The target is a putative thiamine-phosphate diphosphorylase from Clostridia: MINKMNCNNAAVAGNTGNLANSADVVRNENVVCNANIVCVTNRKLVKAYEENGSFLPFLEKIKAAAKKKPAFIILREKDLQPDDYKELAKKVFEICDGEKLSCVLHYFYREAIELGAKKIHLPLHILEDMTEDEKKCFDVIGVSTHSVEDARRAKELGASYITAGHVFATDCKKGLAPRGLQFLADVCDSVDIDVYAIGGISENNMKQCIGRGAKGVCMMSGFMR

The starting binder is a nanobody of 123 residues: EVQLVESGGGLVQPGGSLRLSCAASGFTISDYHMSWVRQAPGKGLEWIGTIFESGSTDYNPSLKSLVTISRDNSKNTLYLQMNSLRAEDTATYYCAAHDPESYFEENYAPDYWGQGTTVTVSS

Folding the sequences together gives this model.
């Protein structure tokens, strides 16, 4: 579905600059590329994993996702035991290194430090509690945020990028209403770091997020199913 | 064992005020997004508002002027203050908790729900 985005030509044409002097200039407006999409893992969405518990089908899904050239991958498997996550992360790093793609670990920052990982994505409250020595182990810190106040705080604490969510949702009966595109715009305006939209993102609505200032979007089921 | 227990419901006159409580055990509420949701008799669920892990709040626009959500982290308790109550505010009121990282999931639902407390607004 998303492995053949149109940005190959449009990004080159849109980024090559001085096009005002050419009668032949063609612009692809509102193009969203895989480089604007962050892959978030969830092994439980991989049917063969769900059926037998083997990580092999999950690792094959990660390899397939990496070949689609997303912006990066967040290895979100927060319900694993720390040692199991650490062993899984080693295998995922091998796959991502082979595809020249960044893998951002998630949640388990102590295990990430032990592995020498340089990129981590965290909930804001965990970042609040980390020491400066722990934070210095990472070159890239991503943070989950849910308000303009969260976004500003995350930047103060050293976030390299943030996620802003949830932008869209299908059902307010779940006890949490969607924040909408105006929320996303407000977050993007409040900080000067990259913002990735999250929550209810699909091929049908991701262009709207880019149009409101997001660097990209996060997707899970488009990669894992 | 995780529990969310609502209290403070009861009979109140129109125009009155009421404060509901939701006592949490088995987890720390400041690590979660905490929401209030209500269900009037014969109706669907209606979201009231959320206090995010950071302490920021968001409200249903139609209820924003009537309600205030707060928490006391030292008591692990969520509150809903309701003012200028009307008969249409008669409902069962529930608290709910979401893991902040559930936003990575496309079809997120609360991790925990309370049993509810009933508010009746009547003369």

The site consists largely of target loops. It offers histidines (His106, His125, His146, His166), positive side chains (Arg76, Lys78, Arg179, Arg225), the acidic Asp150, and a stretch running from Lys174 through Gly175 and Leu176 to Ala177. Numbering is sequential along each chain and follows no antibody scheme. All structures and binding outcomes here are computed predictions, not measurements.

## Trial 1: position 98

The binder's His98, in CDR3, rests against target Gly175. If the starting design acquires phenylalanine in place of His98, which way does binding move?

Result: Upward, the prediction says, and this becomes the current lead. Phe98 contacts target Lys174, Gly175 and Leu176. A larger, nonpolar ring probably suits the exposed glycine backbone and the neighboring leucine.

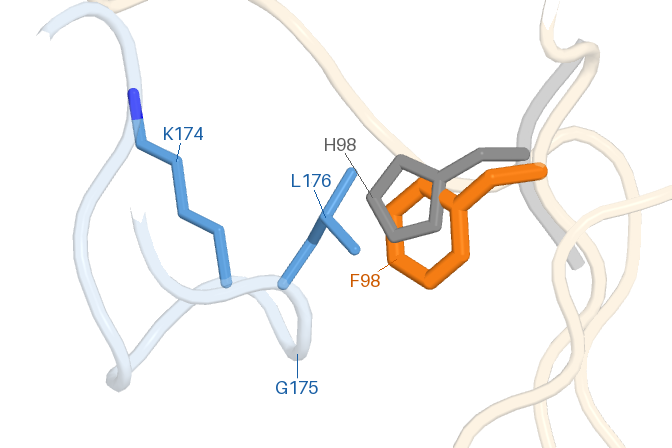
Phenylalanine (orange) in place of His98 (gray), with target Lys174, Gly175 and Leu176 (blue). The close-ups each come from a single predicted structure, whose polar contacts are dashed; some don't hold up in repeat predictions, and the text doesn't count them.

## Trial 2: position 100

Pro100 in CDR3 only grazes target His146. With alanine in place of Pro100, is binding tightened or loosened?

Result: Tightened, in the model, and the mutation is kept. Ala100 has no lasting contact with the target, though binder Pro110 now meets target Lys174. Removing proline's constraint may let the loop settle more comfortably.

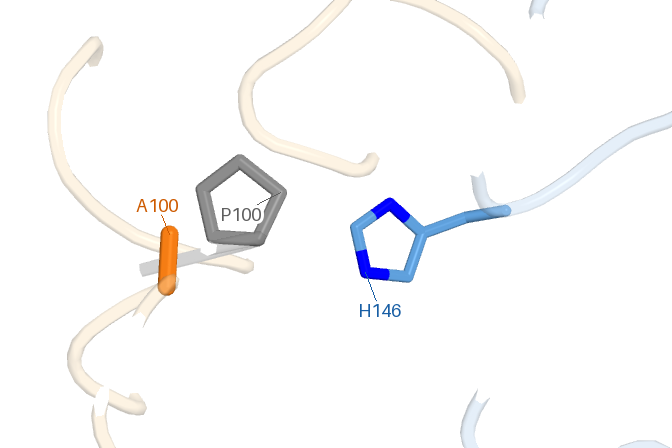
Alanine in place of Pro100, beside target His146.

## Trial 3: positions 53 and 108

Glu53 in CDR2 hydrogen-bonds to target His125, while Tyr108 in CDR3 lies against target Thr170 and Leu176. How would aspartate in place of Glu53 and threonine in place of Tyr108 change engagement?

Result: They strengthen predicted engagement, and both carry forward. Asp53 sits against target His125, Thr108 just brushes target Lys174, and binder Pro110 loses its contact with that lysine. These contacts do not explain the gain, and neither mutation can claim it alone.

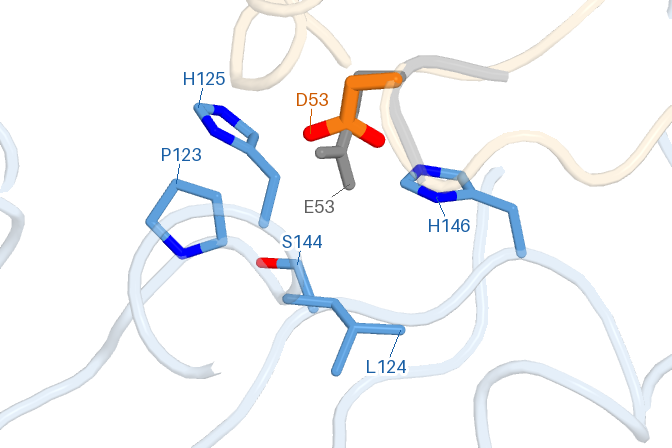
Aspartate in place of Glu53, near target Leu124, His125 and His146.

## Trial 4: position 98

The current lead's Phe98 covers target Gly175 and Leu176. Consider leucine in place of Phe98. Does it raise, lower or preserve binding?

Result: It lowers computed binding, so Phe98 stays. Leu98 finds no stable contact, which suggests that being nonpolar is not enough without the ring's reach and flat face.

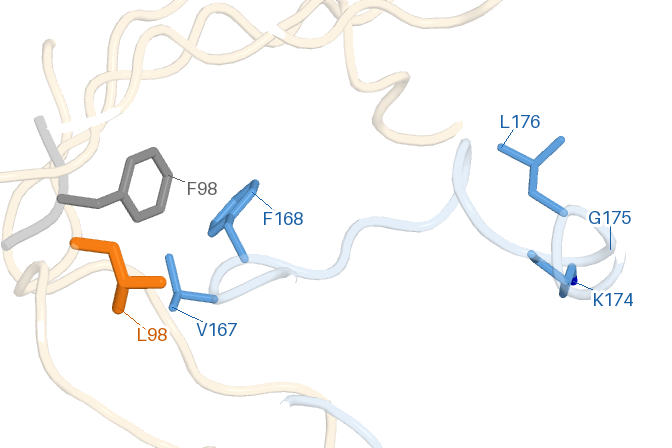
Leucine in place of Phe98, near target Lys174, Gly175 and Leu176.

## Trial 5: positions 99 and 105

In CDR3, Asp99 forms a salt bridge with target Lys78, and Glu105 hydrogen-bonds to the side chain and backbone of target Ser221. Does binding get worse or better with tryptophan in place of Asp99 and leucine in place of Glu105?

Result: Far worse, by prediction, and both are dropped. The binder cannot be placed reliably on the target. Trading two polar partners for bulky hydrophobic groups is a plausible cause, but their shares cannot be separated.

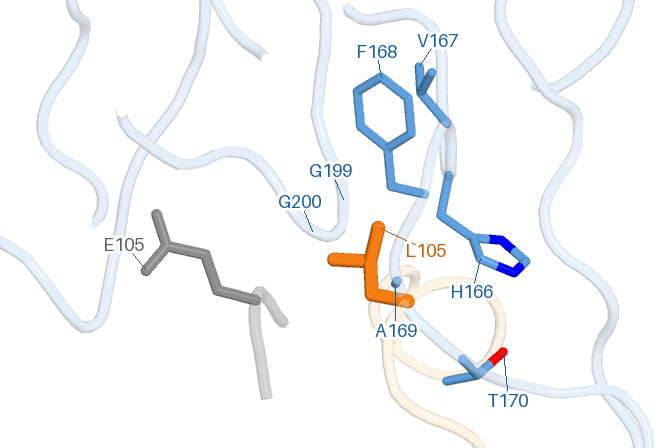
Leucine in place of Glu105, laid onto the earlier design's pose near target His166, Thr170 and Gly200.

## Trial 6: position 98

Return to the binder's ring on target Gly175 and Leu176. Where does a variant with glutamine in place of Phe98 stand relative to the current lead?

Result: Behind it in predicted binding, so the lead is unchanged. Gln98 makes only faint contact with target Leu176. A flexible polar amide seems a poor substitute for a broad aromatic surface.

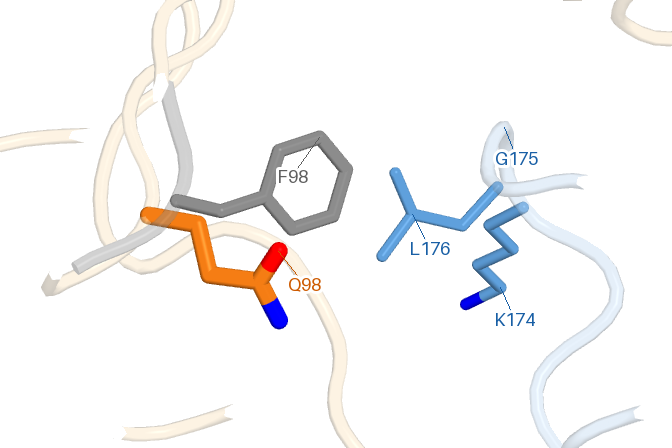
Glutamine in place of Phe98, with target Lys174, Gly175 and Leu176.

## Trial 7: positions 33, 101 and 106

His33 in CDR1 hydrogen-bonds to target His146. In CDR3, Glu101 hydrogen-bonds to target His106, Ser144 and, through its backbone, Arg76, while Glu106 pairs with target Arg225. Given tyrosine in place of His33, aspartate in place of Glu101 and isoleucine in place of Glu106, which way does binding move?

Result: Downward, in the model, and none is kept. Tyr33 preserves its hydrogen bond, but Asp101 loses the glutamate's bonds and Ile106 cannot form a salt bridge. Binder Tyr103 also leaves target Ile198. Aspartate may be too short at 101, though this trial does not isolate it.

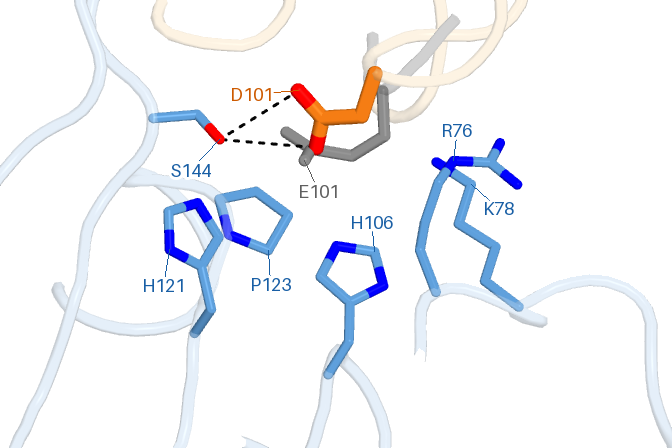
Aspartate in place of Glu101, among target Arg76, His106, Pro123 and Ser144.

## Trial 8: position 53

The binder's Asp53 leans on target His125. With asparagine in place of Asp53, is binding tightened or loosened?

Result: Greatly loosened, by prediction, so Asp53 stays. Asn53 only skims target Pro123, His125 and His146, and binder Glu105 no longer rests on target Ser221. Since the two side chains are nearly the same size, the negative charge probably matters.

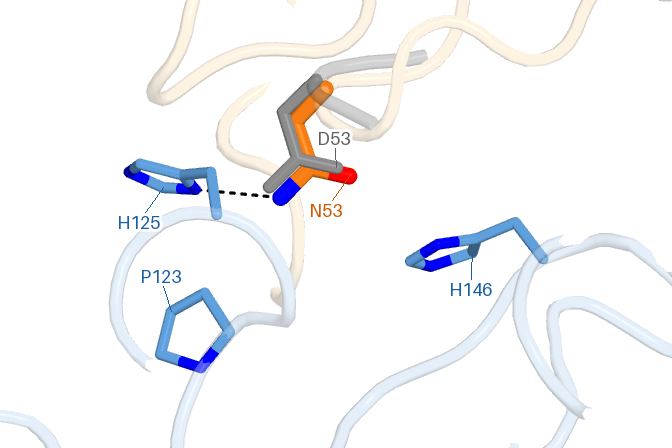
Asparagine in place of Asp53, with target Pro123, His125 and His146.

## Trial 9: positions 102, 106 and 107

In CDR3, Ser102 and Asn107 lightly touch target Arg76 and Lys174, respectively, and Glu106 forms its salt bridge with target Arg225. How would glycine in place of Ser102, arginine in place of Glu106 and glutamine in place of Asn107 change engagement?

Result: They weaken modeled engagement and are discarded. All three new residues make only glancing contacts, and binder Tyr103 and Glu105 lose their packing against target Ile198 and Ser221. Replacing a salt bridge with two like charges is one likely contributor.

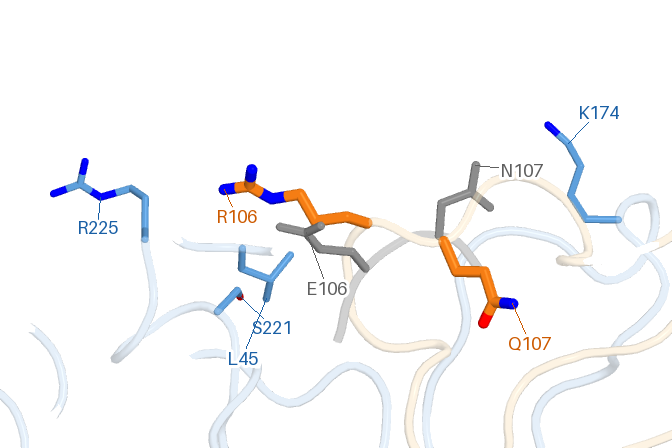
Arginine in place of Glu106 and glutamine in place of Asn107, near target Lys174, Ser221 and Arg225.

## Trial 10: positions 52, 58 and 109

In CDR2, Phe52 contacts target His146 and Arg179, and Asp58 forms a salt bridge with that arginine. Ala109 in CDR3 has no regular partner. Consider tyrosine in place of Phe52, tyrosine in place of Asp58 and glycine in place of Ala109. Do they raise, lower or preserve binding?

Result: They raise predicted binding, and all three join the current lead. Tyr52 keeps to target His146, Tyr58 lies against target Arg179, and Gly109 grazes target Lys174. An aromatic ring against arginine may repay the lost salt bridge, but the gain belongs to the set.

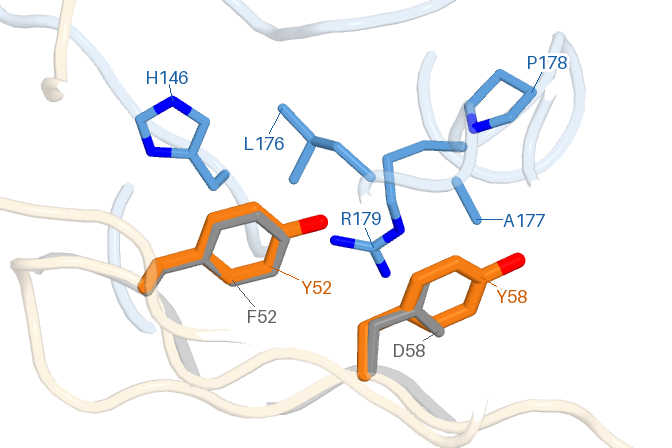
Tyrosines in place of Phe52 and Asp58, with target His146, Leu176 and Arg179.

## Trial 11: positions 30 and 56

Ser30 in CDR1 brushes target His125, and Ser56 in CDR2 hydrogen-bonds to target Asp150. Does binding get worse or better with threonine in place of Ser30 and methionine in place of Ser56?

Result: Worse, as computed, so both serines stay. Thr30 gains a backbone hydrogen bond to target His125, while Met56 rests on target Glu149. Losing the hydroxyl that bonded to Asp150 may outweigh these additions.

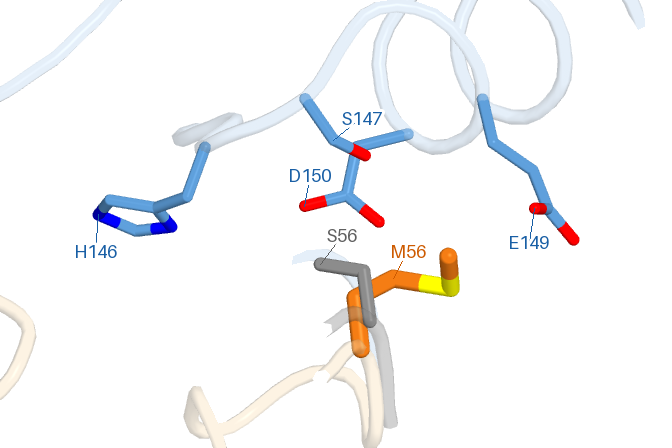
Methionine in place of Ser56, near target Ser147, Glu149 and Asp150.

## Trial 12: position 56

Take the same binder serine alone, still bonded to target Asp150. Where does a variant with aspartate in place of Ser56 stand relative to the current lead?

Result: Far behind in predicted binding, and it is dropped. Asp56 forms a salt bridge with target Arg179, but both it and binder Ser54 are left without a hydrogen bond to Asp150. Repulsion between the two acids probably disrupts this patch.

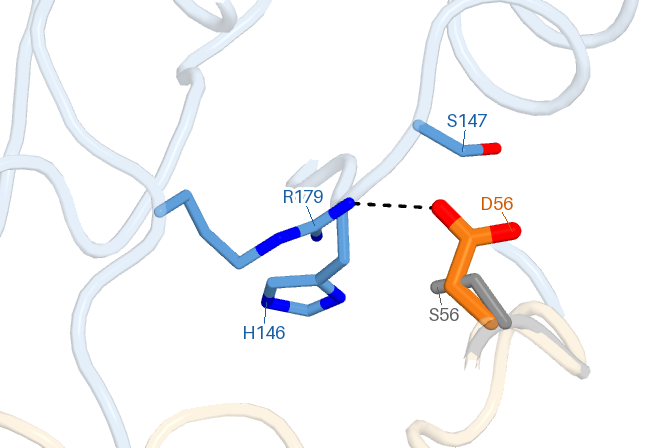
Aspartate in place of Ser56, with the old binder laid onto the new pose near target His146, Ser147 and Arg179.

## Trial 13: position 58

The binder's Tyr58 lies along target Arg179. If the current lead acquires asparagine in place of Tyr58, which way does binding move?

Result: Downward, the model says, so Tyr58 remains. Asn58 still contacts Arg179, but a small amide presumably offers the arginine less surface than a ring does.

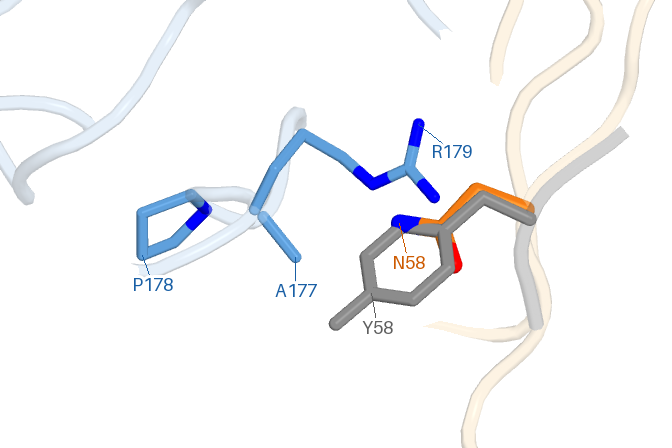
Asparagine in place of Tyr58, beside target Ala177, Pro178 and Arg179.

## Trial 14: positions 52, 98 and 105

Binder Tyr52 meets target His146, Phe98 covers target Gly175 and Leu176, and Glu105 now only skims target Gly200 and Met219 through Ser221. With leucine in place of Tyr52, glutamate in place of Phe98 and tyrosine in place of Glu105, is binding tightened or loosened?

Result: Sharply loosened, by prediction, and none is kept. No dependable arrangement of the complex emerges, so the new contacts are unknown. Earlier trials make the loss of Phe98 a suspect, without clearing the other mutations.

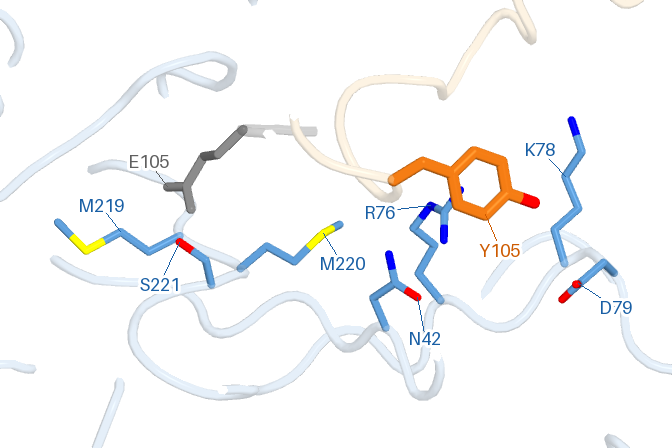
Tyrosine in place of Glu105, laid onto the earlier design's pose near target Arg76, Lys78 and Met220.

## Trial 15: positions 58 and 109

Binder Tyr58 rests on target Arg179, and Gly109 lightly touches target Lys174. How would tryptophan in place of Tyr58 and alanine in place of Gly109 change engagement?

Result: They leave predicted engagement about the same, and the current lead stands. Both positions keep their contacts, and binder Glu105 settles against target Met220. Position 58 seems to tolerate another aromatic ring, at least in this pairing.

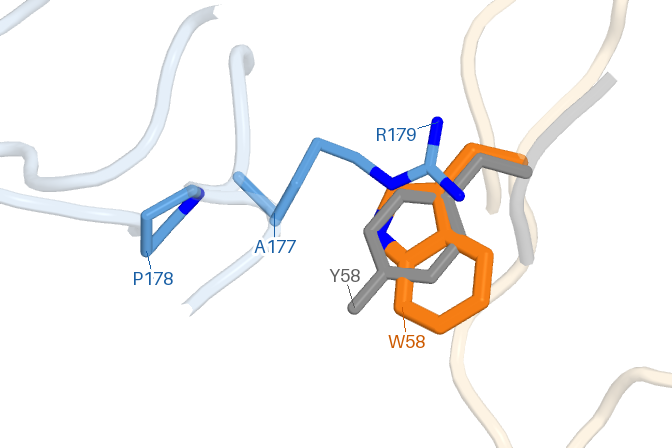
Tryptophan in place of Tyr58, beside target Ala177, Pro178 and Arg179.

## Trial 16: position 105

Binder Glu105 has only marginal contact with target Gly200 and Met219 through Ser221. Consider serine in place of Glu105. Does it raise, lower or preserve binding?

Result: It roughly preserves computed binding and is not adopted. Ser105 meets target Thr170 and binder Phe98 reaches target Lys173, while binder Glu101 loses its hydrogen bond to target Ser144. The charge at 105 appears dispensable in this design.

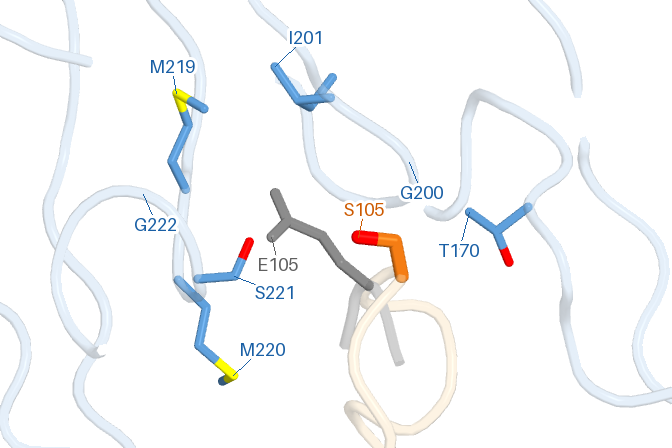
Serine in place of Glu105, near target Thr170, Gly200 and Ser221.

## Trial 17: positions 53, 58 and 100

Binder Asp53 contacts target His125, Tyr58 contacts target Arg179, and Ala100 grazes target Lys78. Does binding get worse or better with glutamate in place of Asp53, aspartate in place of Tyr58 and proline in place of Ala100?

Result: Much worse, in the prediction, and the current lead holds. Glu53 hydrogen-bonds to target His146, Pro100 brushes the same histidine, and Asp58 regains its salt bridge with target Arg179. The contacts alone do not explain the drop, but each mutation undoes all or part of an earlier successful trial.

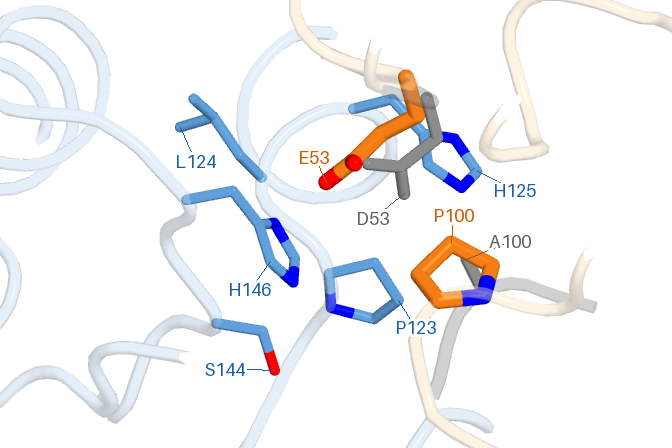
Glutamate in place of Asp53 and proline in place of Ala100, near target His125, Ser144 and His146.

## What this target wants

The best design overall comes from trial 10: EVQLVESGGGLVQPGGSLRLSCAASGFTISDYHMSWVRQAPGKGLEWIGTIYDSGSTYYNPSLKSLVTISRDNSKNTLYLQMNSLRAEDTATYYCAAFDAESYFEENTGPDYWGQGTTVTVSS

It differs from the start by Tyr52, Asp53, Tyr58, Phe98, Ala100, Thr108 and Gly109. Its predicted binding is far better, and its interface is modeled with confidence.

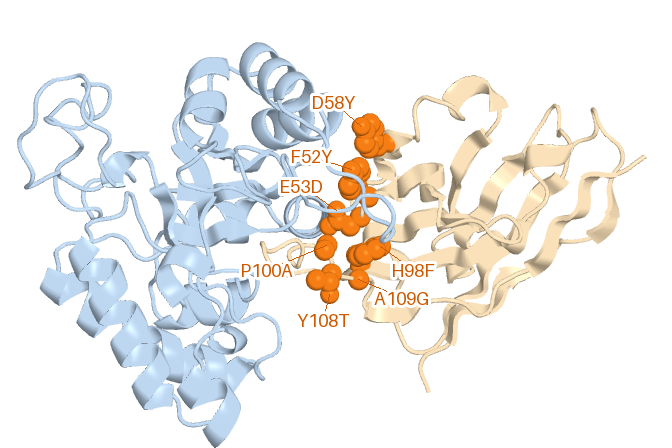
The final complex, with the target pale blue, the binder pale orange and the side chains that differ from the start as orange spheres.

In CDR3, the predictions favor a nonpolar aromatic ring at 98 against target Gly175 and Leu176, and alanine over proline at 100. They also favor keeping Asp99 for target Lys78, Glu101 for target His106 and Ser144, and Glu106 for target Arg225, although these acids are changed only alongside other mutations. Position 105 accepts serine as well as glutamate.

In CDR2, they favor aspartate at 53 beside target His125, small hydroxyl side chains at 54 and 56 for target Asp150, and an aromatic ring at 58 against target Arg179. Binder His33, Tyr52 and Tyr103 gather around target His146, and binder Phe104 meets target Met220, but their individual contributions are untested.

The predictions argue against leucine or glutamine at 98, asparagine at 53 or 58, and an acid at 56. A new salt bridge is no guarantee of progress here: both variants that introduce one to target Arg179 are predicted to bind far worse.